Biochemist: The target is a bacterial HicA family toxin from a type II toxin-antitoxin system.

Target sequence: MAVREKRQIEGALERKGFTCRVTDHKYYYYYSLAGKKTLVKTKVSLGGKPKTIGGDLLSFMARQCKLTTPEFLELVDCTMDQKIYERVLFDRGLSLE

Starting minibinder: QKKSSKELKKINKLIKKYDKRNHKYWKEVDKNYSSLSESFFQELDENEEILDELFDLEDELKQ

Predicted complex (target, then binder):
């Protein structure tokens, strides 16, 4: 079972083209390399505990990012950069322009 | 300006309502992901679409 720190996930999303909007939670919206706000989004809850995300929640975040769980971990671990991520989204039929 | 402030207040109330519902949905995902129905995820998605629209309206009213 894969587990990652919330702040690692948050930092990775911000570096891969997601913009954060804060309410009582953190909402992340993917903006394409062309600058278009896409339908791809996910959420990280606020608060100090738990400091990690894993299991089903991690899998659901991956689903929202249009990725498998292993692919999402590549995004979070920065072995998948934004250019590769956007290519994956394009191949999966998402509107990016 | 005064009309925009009244509308912004109304939008913020709605954001709070749908954000709170979304938190409940995500708690269920955390607990029961594999047993949740497709209709559950459809409701979650619809709730988040409403939130997305409310966020856009909020941004427009703040300009």
């Amino acid at each position: 079972m894969a587990v990652r720190e919330k702040r690692q996930i948050e930092g990775a999303l911000e570096r891969k083209g997601f913009t954060c909007r804060v309410t009582d939670h953190k909402y992340y919206y993917y903006y394409s390399l062309a600058g278009k706000k896409t339908l791809v989004k996910t959420k990280v809850s606020l608060g100090g505990k738990p400091k990690t995300i894993g299991g089903d929640l991690l899998s659901f975040m991956a689903r929202q990012c249009k990725l498998t769980t292993p692919e999402f971990l590549e995004l979070v671990d920065c072995t998948m950069d934004q250019k590769i991520y956007e290519r994956v989204l394009f191949d999966r039929g998402l509107s990016l322009e | 300006q005064k009309k925009s402030s009244k509308e912004l207040k109304k939008i913020n109330k709605l954001i709070k309502k749908y954000d709170k519902r979304n938190h409940k949905y995500w708690k269920e995902v955390d607990k029961n992901y594999s047993s949740l129905s497709e209709s559950f995820f459809q409701e979650l998605d619809e709730n988040e679409e409403i939130l997305d629209e409310l966020f856009d309206l909020e941004d427009e009213l703040k300009q």

Structural biologist: All structures and effects on binding here are computed rather than measured.

Biochemist: The first step is D19H, in the binder's first helix. The aspartate hydrogen-bonds to target T23 and Y27, rests against that tyrosine, and lies near the like charge of target D24. What happens?

Structural biologist: It ranks far worse, and the variant cannot be placed reliably on the target. The carboxylate's hydrogen bonds probably outweigh any repulsion from D24, and a histidine ring may be unable to reproduce them.

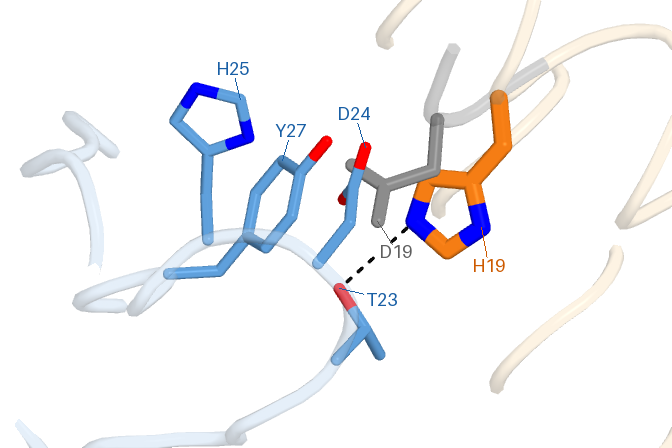
D19H near target T23, D24, H25 and Y27, with the old side chain gray, the new one orange and target residues blue. These views use one predicted model apiece and draw its polar contacts as dashes; only those that persist from model to model count as bonds in the text.

Biochemist: What about N22R, a turn along? The asparagine hydrogen-bonds to target Y27.

Structural biologist: This is a much poorer predicted binder, with no dependable docking arrangement. Arginine may be too long for the space, or its charge unwelcome near target K43.

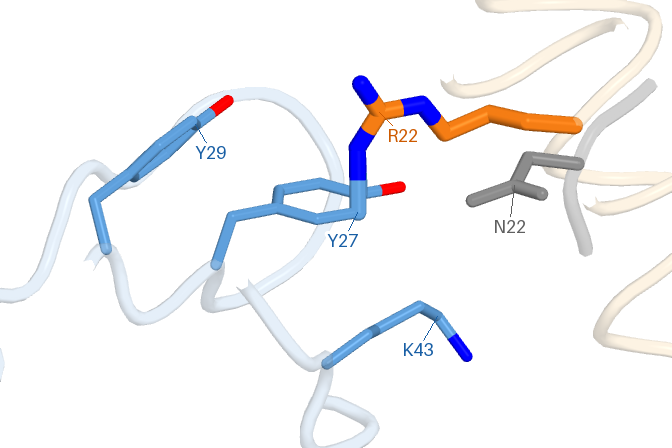
N22R with target Y27, Y29 and K43.

Biochemist: In the second helix, L44 lies against target F60. How does L44F fare?

Structural biologist: It ranks worse. The new ring still meets F60, and binder N22 gains contact with target Y27, so the contacts don't explain the drop. Leucine's shape may simply fit better.

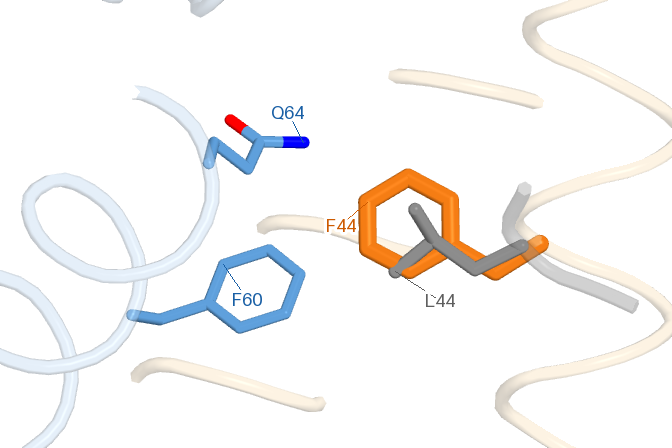
L44F beside target F60 and Q64.

Biochemist: Y33L is in the loop between the binder's helices, where the tyrosine touches target D56 and F60.

Structural biologist: That swap is computed to be favorable and becomes the baseline. Leucine gives up F60 but stays against target D56 and adds a hydrogen bond to it involving the backbone. A smaller side chain plausibly lets the loop settle into position for that bond.

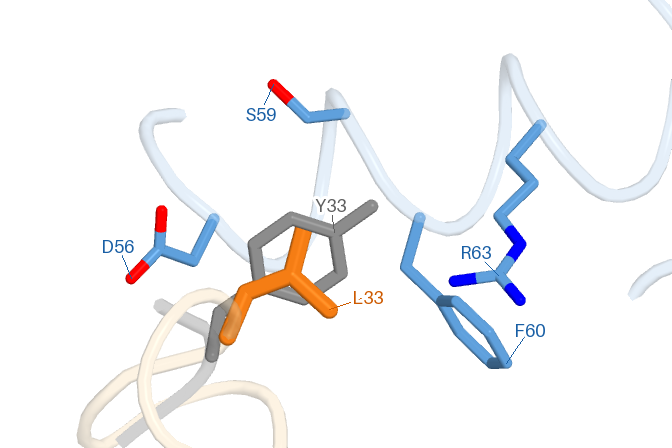
Y33L with target D56, S59, F60 and R63.

Biochemist: With L33 in place, what does V29T do? This first-helix valine leans on target F60.

Structural biologist: It is expected to reduce affinity sharply, and the model of the complex becomes uncertain. Threonine is about the same size as valine, so the likely problem is a hydroxyl where the phenyl ring favors a nonpolar neighbor.

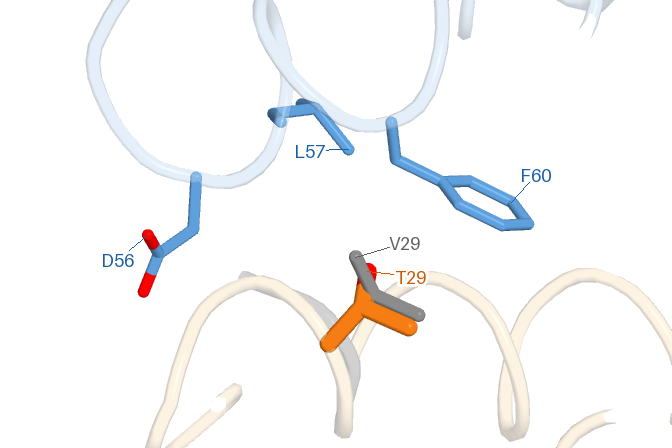
V29T overlaid on the baseline pose, with target D56, L57 and F60.

Biochemist: D52, in the second helix, hydrogen-bonds to target Y29 and forms a salt bridge with target K41, lying against both. What comes of D52Y?

Structural biologist: A poorer predicted binder. The tyrosine contacts target Y27, Y29 and K41 and hydrogen-bonds to the backbone of target Y28 and T42. Binder D45 and E48 engage K41, but binder F55 loses Y29. The added contacts apparently don't make up for removing the acid.

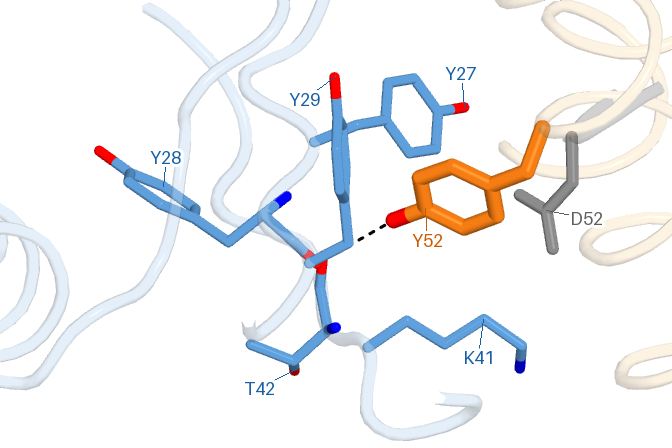
D52Y among target Y27, Y28, Y29, K41 and T42.

Biochemist: And D52P, replacing that same partner of Y29 and K41?

Structural biologist: It also ranks worse. Proline only touches target Y29, and binder F55 loses target Y27, while D45 and E48 again engage K41. The missing carboxylate is a plausible common cause, and proline may also strain the helix.

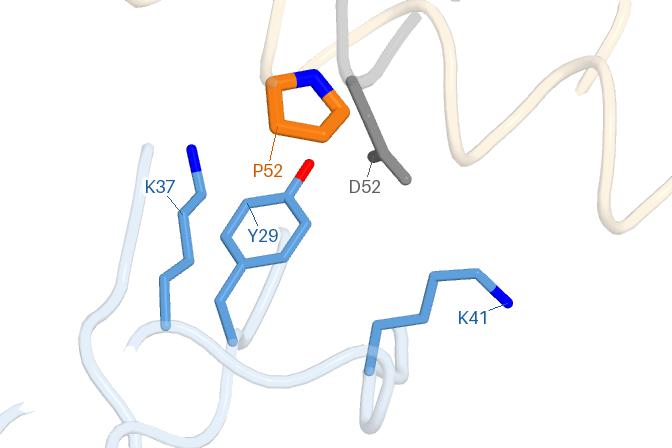
D52P with target Y29, K37 and K41.

Biochemist: N22I returns to the asparagine that hydrogen-bonds to target Y27.

Structural biologist: The ranking is essentially unchanged, so N22 stays. Isoleucine nestles against target Y27 and K43, and binder H23 gains a hydrogen bond to K43. Binder D52 loses its bonds to Y29 and K41, with D45 taking over the salt bridge. The asparagine's hydrogen bond therefore looks replaceable, which points to length or charge as arginine's problem.

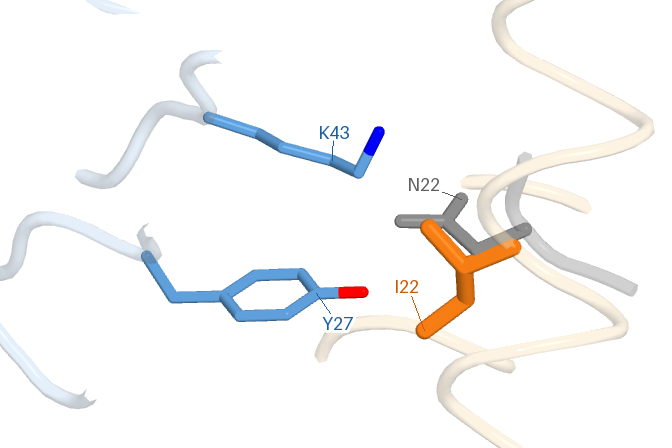
N22I next to target Y27 and K43.

Biochemist: W26, in the first helix, spreads across target K43, L57, F60, M61 and Q64. How does W26E compare?

Structural biologist: It ranks about the same, and the baseline keeps its tryptophan. Glutamate hydrogen-bonds to target H25 and touches H25, K43 and L57. Binder D19 also bonds to H25, while binder E48 loses its bond to target Q64 and binder D56 its salt bridge to target K37. New polar contacts in this basic neighborhood may offset the lost hydrophobic coverage.

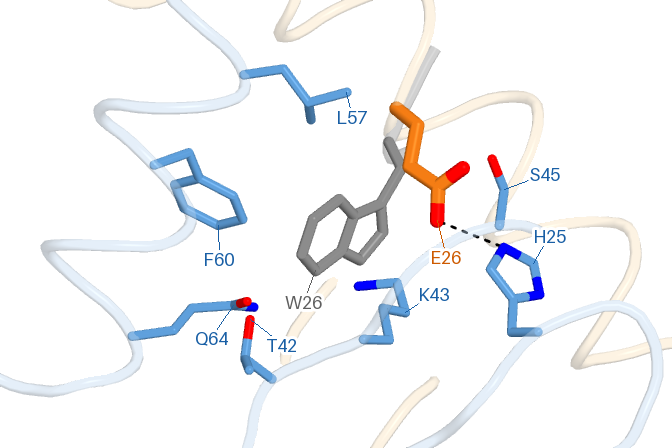
W26E with target H25, T42, K43, S45, L57, F60 and Q64.

Biochemist: A turn further on, D30 touches target L57. What is the result of D30L?

Structural biologist: It is computed to be unfavorable. Leucine keeps the L57 contact, binder D19 gains a bond to target H25, and binder E48 reaches target K41. None of that accounts for the decline, though the negative charge may have been useful.

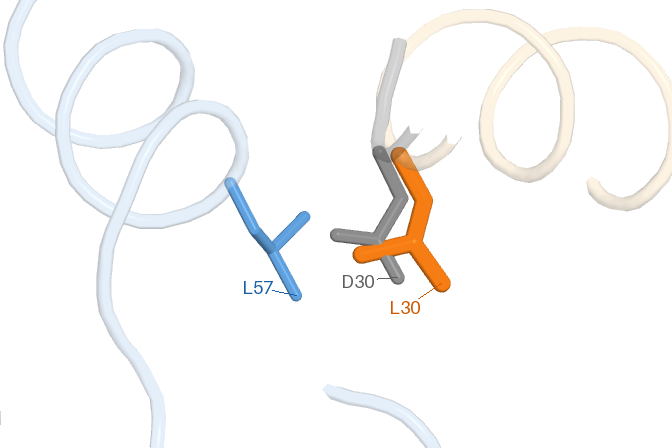
D30L beside target L57.

Biochemist: And D30Y, at the same spot against L57?

Structural biologist: That ranks far worse, with no trustworthy bound model. Both replacements remove the acid, and tyrosine's bulk may add crowding.

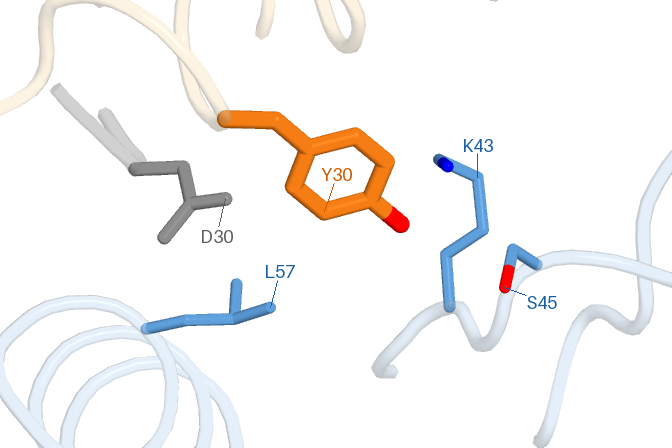
D30Y with target K43, S45 and L57.

Biochemist: Near the end of the second helix, D59 forms a salt bridge with target R21. What about D59K?

Structural biologist: Predicted affinity falls steeply, and the binder's placement is no longer credible. Lysine would turn attraction to R21 into repulsion, which the neighboring binder E58 apparently cannot overcome.

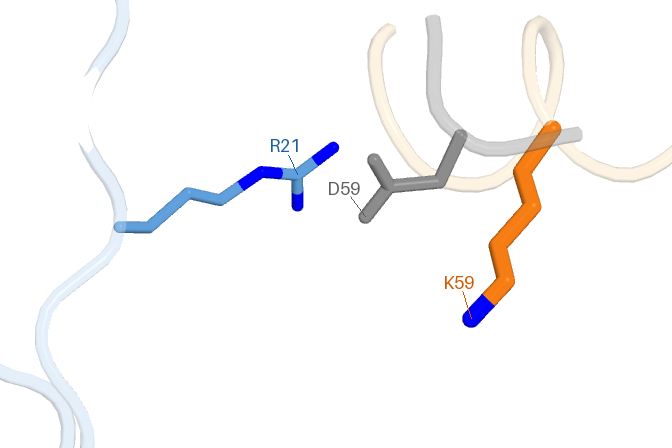
D59K and target R21.

Biochemist: H23D is in the first helix. The histidine sits against target H25 and hydrogen-bonds to it.

Structural biologist: It is expected to enhance affinity and joins L33 in the baseline. Aspartate preserves both interactions with H25 and adds a salt bridge to target K43, while binder D19 now also rests on target T23. The gain probably comes from pairing with the lysine without sacrificing the existing hydrogen bond.

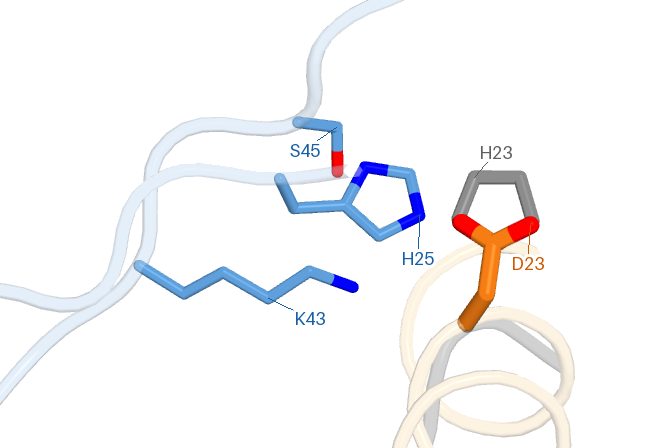
H23D with target H25, K43 and S45.

Biochemist: On that baseline, V29I alters the valine that contacts target F60.

Structural biologist: There is no appreciable change in rank, so valine remains. Isoleucine keeps F60 and reaches target L57 too. Set beside threonine, this suggests that staying nonpolar matters more than a little extra size.

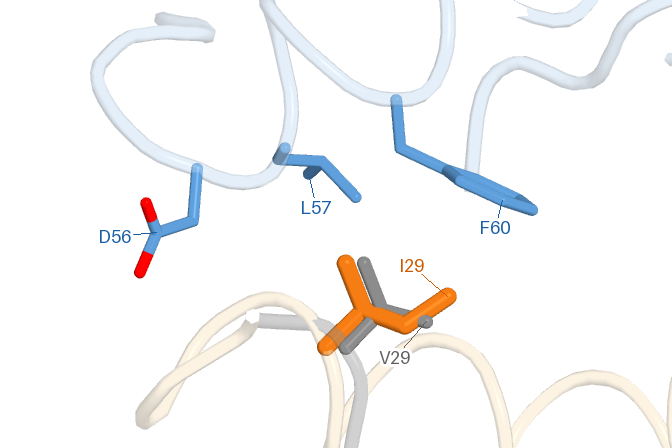
V29I with target D56, L57 and F60.

Biochemist: What does L33Y do now that D23 is present? The leucine touches target D56 and has the backbone hydrogen bond to it.

Structural biologist: It ranks worse. Tyrosine recovers target F60 and still touches D56, but the hydrogen bond disappears, and binder D19 no longer rests on target T23. Leucine is thus preferred with either residue at position 23, which supports the idea that the loop's fit is what counts.

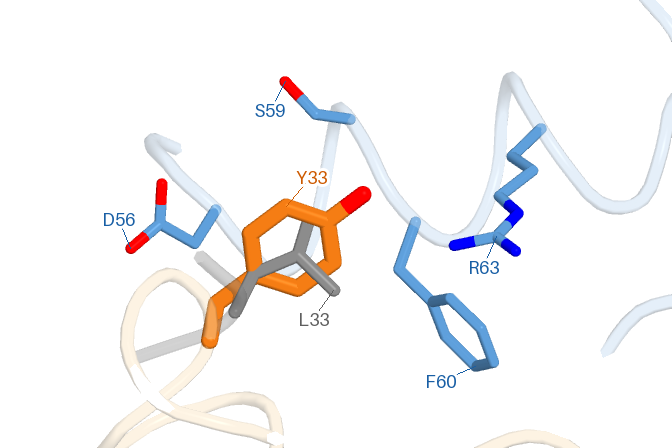
L33Y with target D56, S59, F60 and R63.

Biochemist: D52E lengthens the acid that bonds to target Y29 and K41.

Structural biologist: The predicted effect is neutral, and D52 is retained. Glutamate still touches Y29, without the hydrogen bond, and moves its salt bridge to target K37. Binder D23 loses some contact with target H25. Given the tyrosine and proline results, this position seems to want an acid, with either lysine serving as partner.

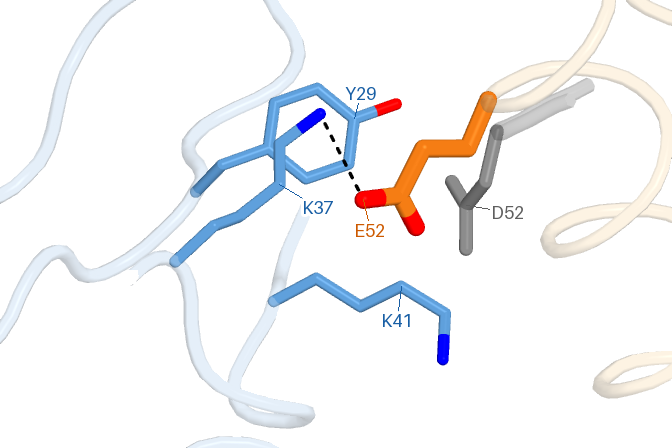
D52E with target Y29, K37 and K41.

Biochemist: What about D19H on this baseline? Here the aspartate touches and hydrogen-bonds to target T23 and Y27, and also bonds to the backbone of target D24, despite their like charges.

Structural biologist: Again it is a much poorer predicted binder, whose position cannot be pinned down. L33 and D23 don't rescue it, which suggests that the hydrogen bonds around D19 help anchor the helix.

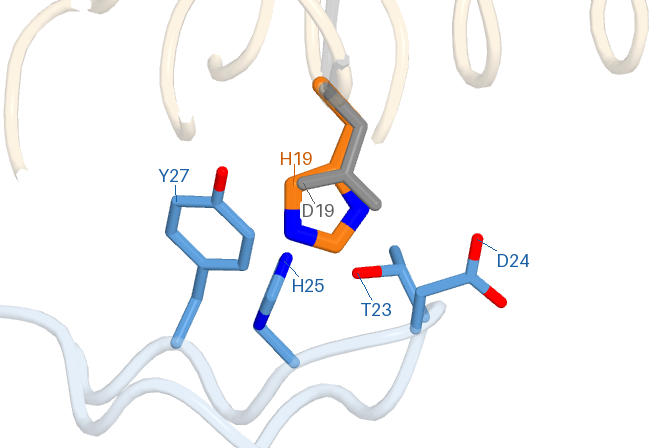
D19H overlaid on the baseline pose, with target T23, D24, H25 and Y27.

Biochemist: W26I replaces the tryptophan covering target K43, L57, F60, M61 and Q64. How does it do?

Structural biologist: It is computed to be strongly unfavorable. Isoleucine reaches only F60, and binder D19 shifts some contact from target T23 to H25. Glutamate was tolerated here, albeit before D23 arrived, so losing the ring is unlikely to be the whole story. Isoleucine seems to offer neither tryptophan's coverage nor glutamate's polar compensation.

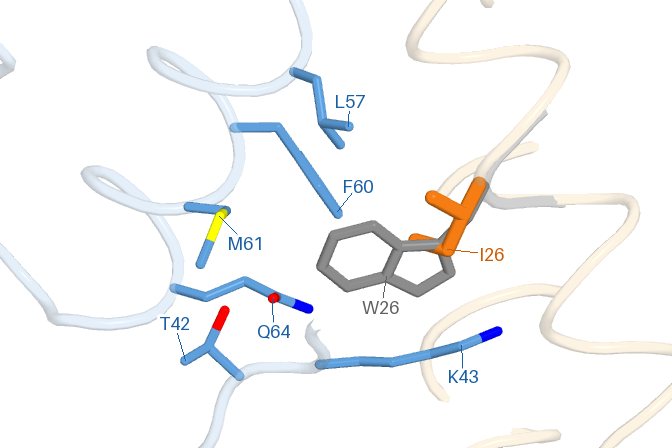
W26I with target T42, K43, L57, F60, M61 and Q64.

Biochemist: F41, in the second helix, lies against target F60. What happens with F41H?

Structural biologist: It ranks roughly level with the baseline, which keeps F41. Histidine only grazes target F60 and R63, so close contact from this position probably contributes little.

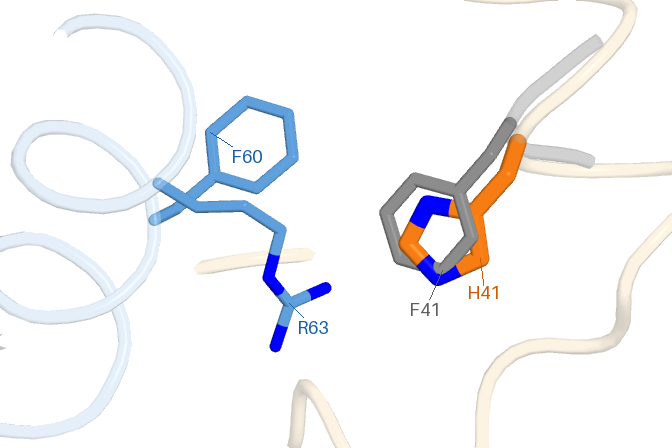
F41H near target F60 and R63.

Biochemist: Which design comes out best overall?

Structural biologist: The one carrying Y33L+H23D. It ranks better than the start, and its interface is predicted with confidence.

Final sequence: QKKSSKELKKINKLIKKYDKRNDKYWKEVDKNLSSLSESFFQELDENEEILDELFDLEDELKQ

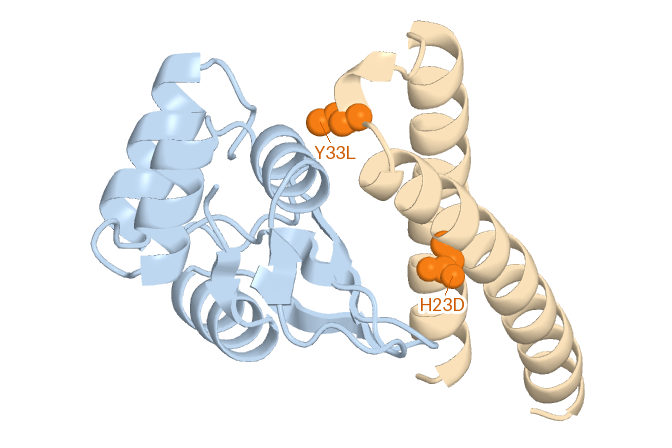
The final complex, with the target pale blue, the binder pale orange and the side chains that differ from the start as orange spheres.

Biochemist: So what does this target want from a binder?

Structural biologist: The predictions favor well-placed acids alongside a fitted hydrophobic patch. On the binder, that means D19 hydrogen-bonding to target T23 and Y27, D23 linking target H25 and K43, aspartate or glutamate at 52 for target K41 or K37, and D59 facing target R21. Aspartate is also preferred at 30. Binder F55 lies across target R21, T23, Y27 and Y29, though no swap tests its importance.

Around target L57 and F60, the predictions favor valine or isoleucine at binder position 29, leucine at 44, and tryptophan at 26, where glutamate may serve through different contacts. Leucine at 33 suits the loop's approach to target D56. Position 22 accepts asparagine or isoleucine, and 41 accepts phenylalanine or histidine.

They argue against histidine at 19, positive charge at 22 or 59, isoleucine at 26, a hydroxyl at 29, leucine at 30, proline at 52, and aromatic replacements at 30, 33, 44 or 52.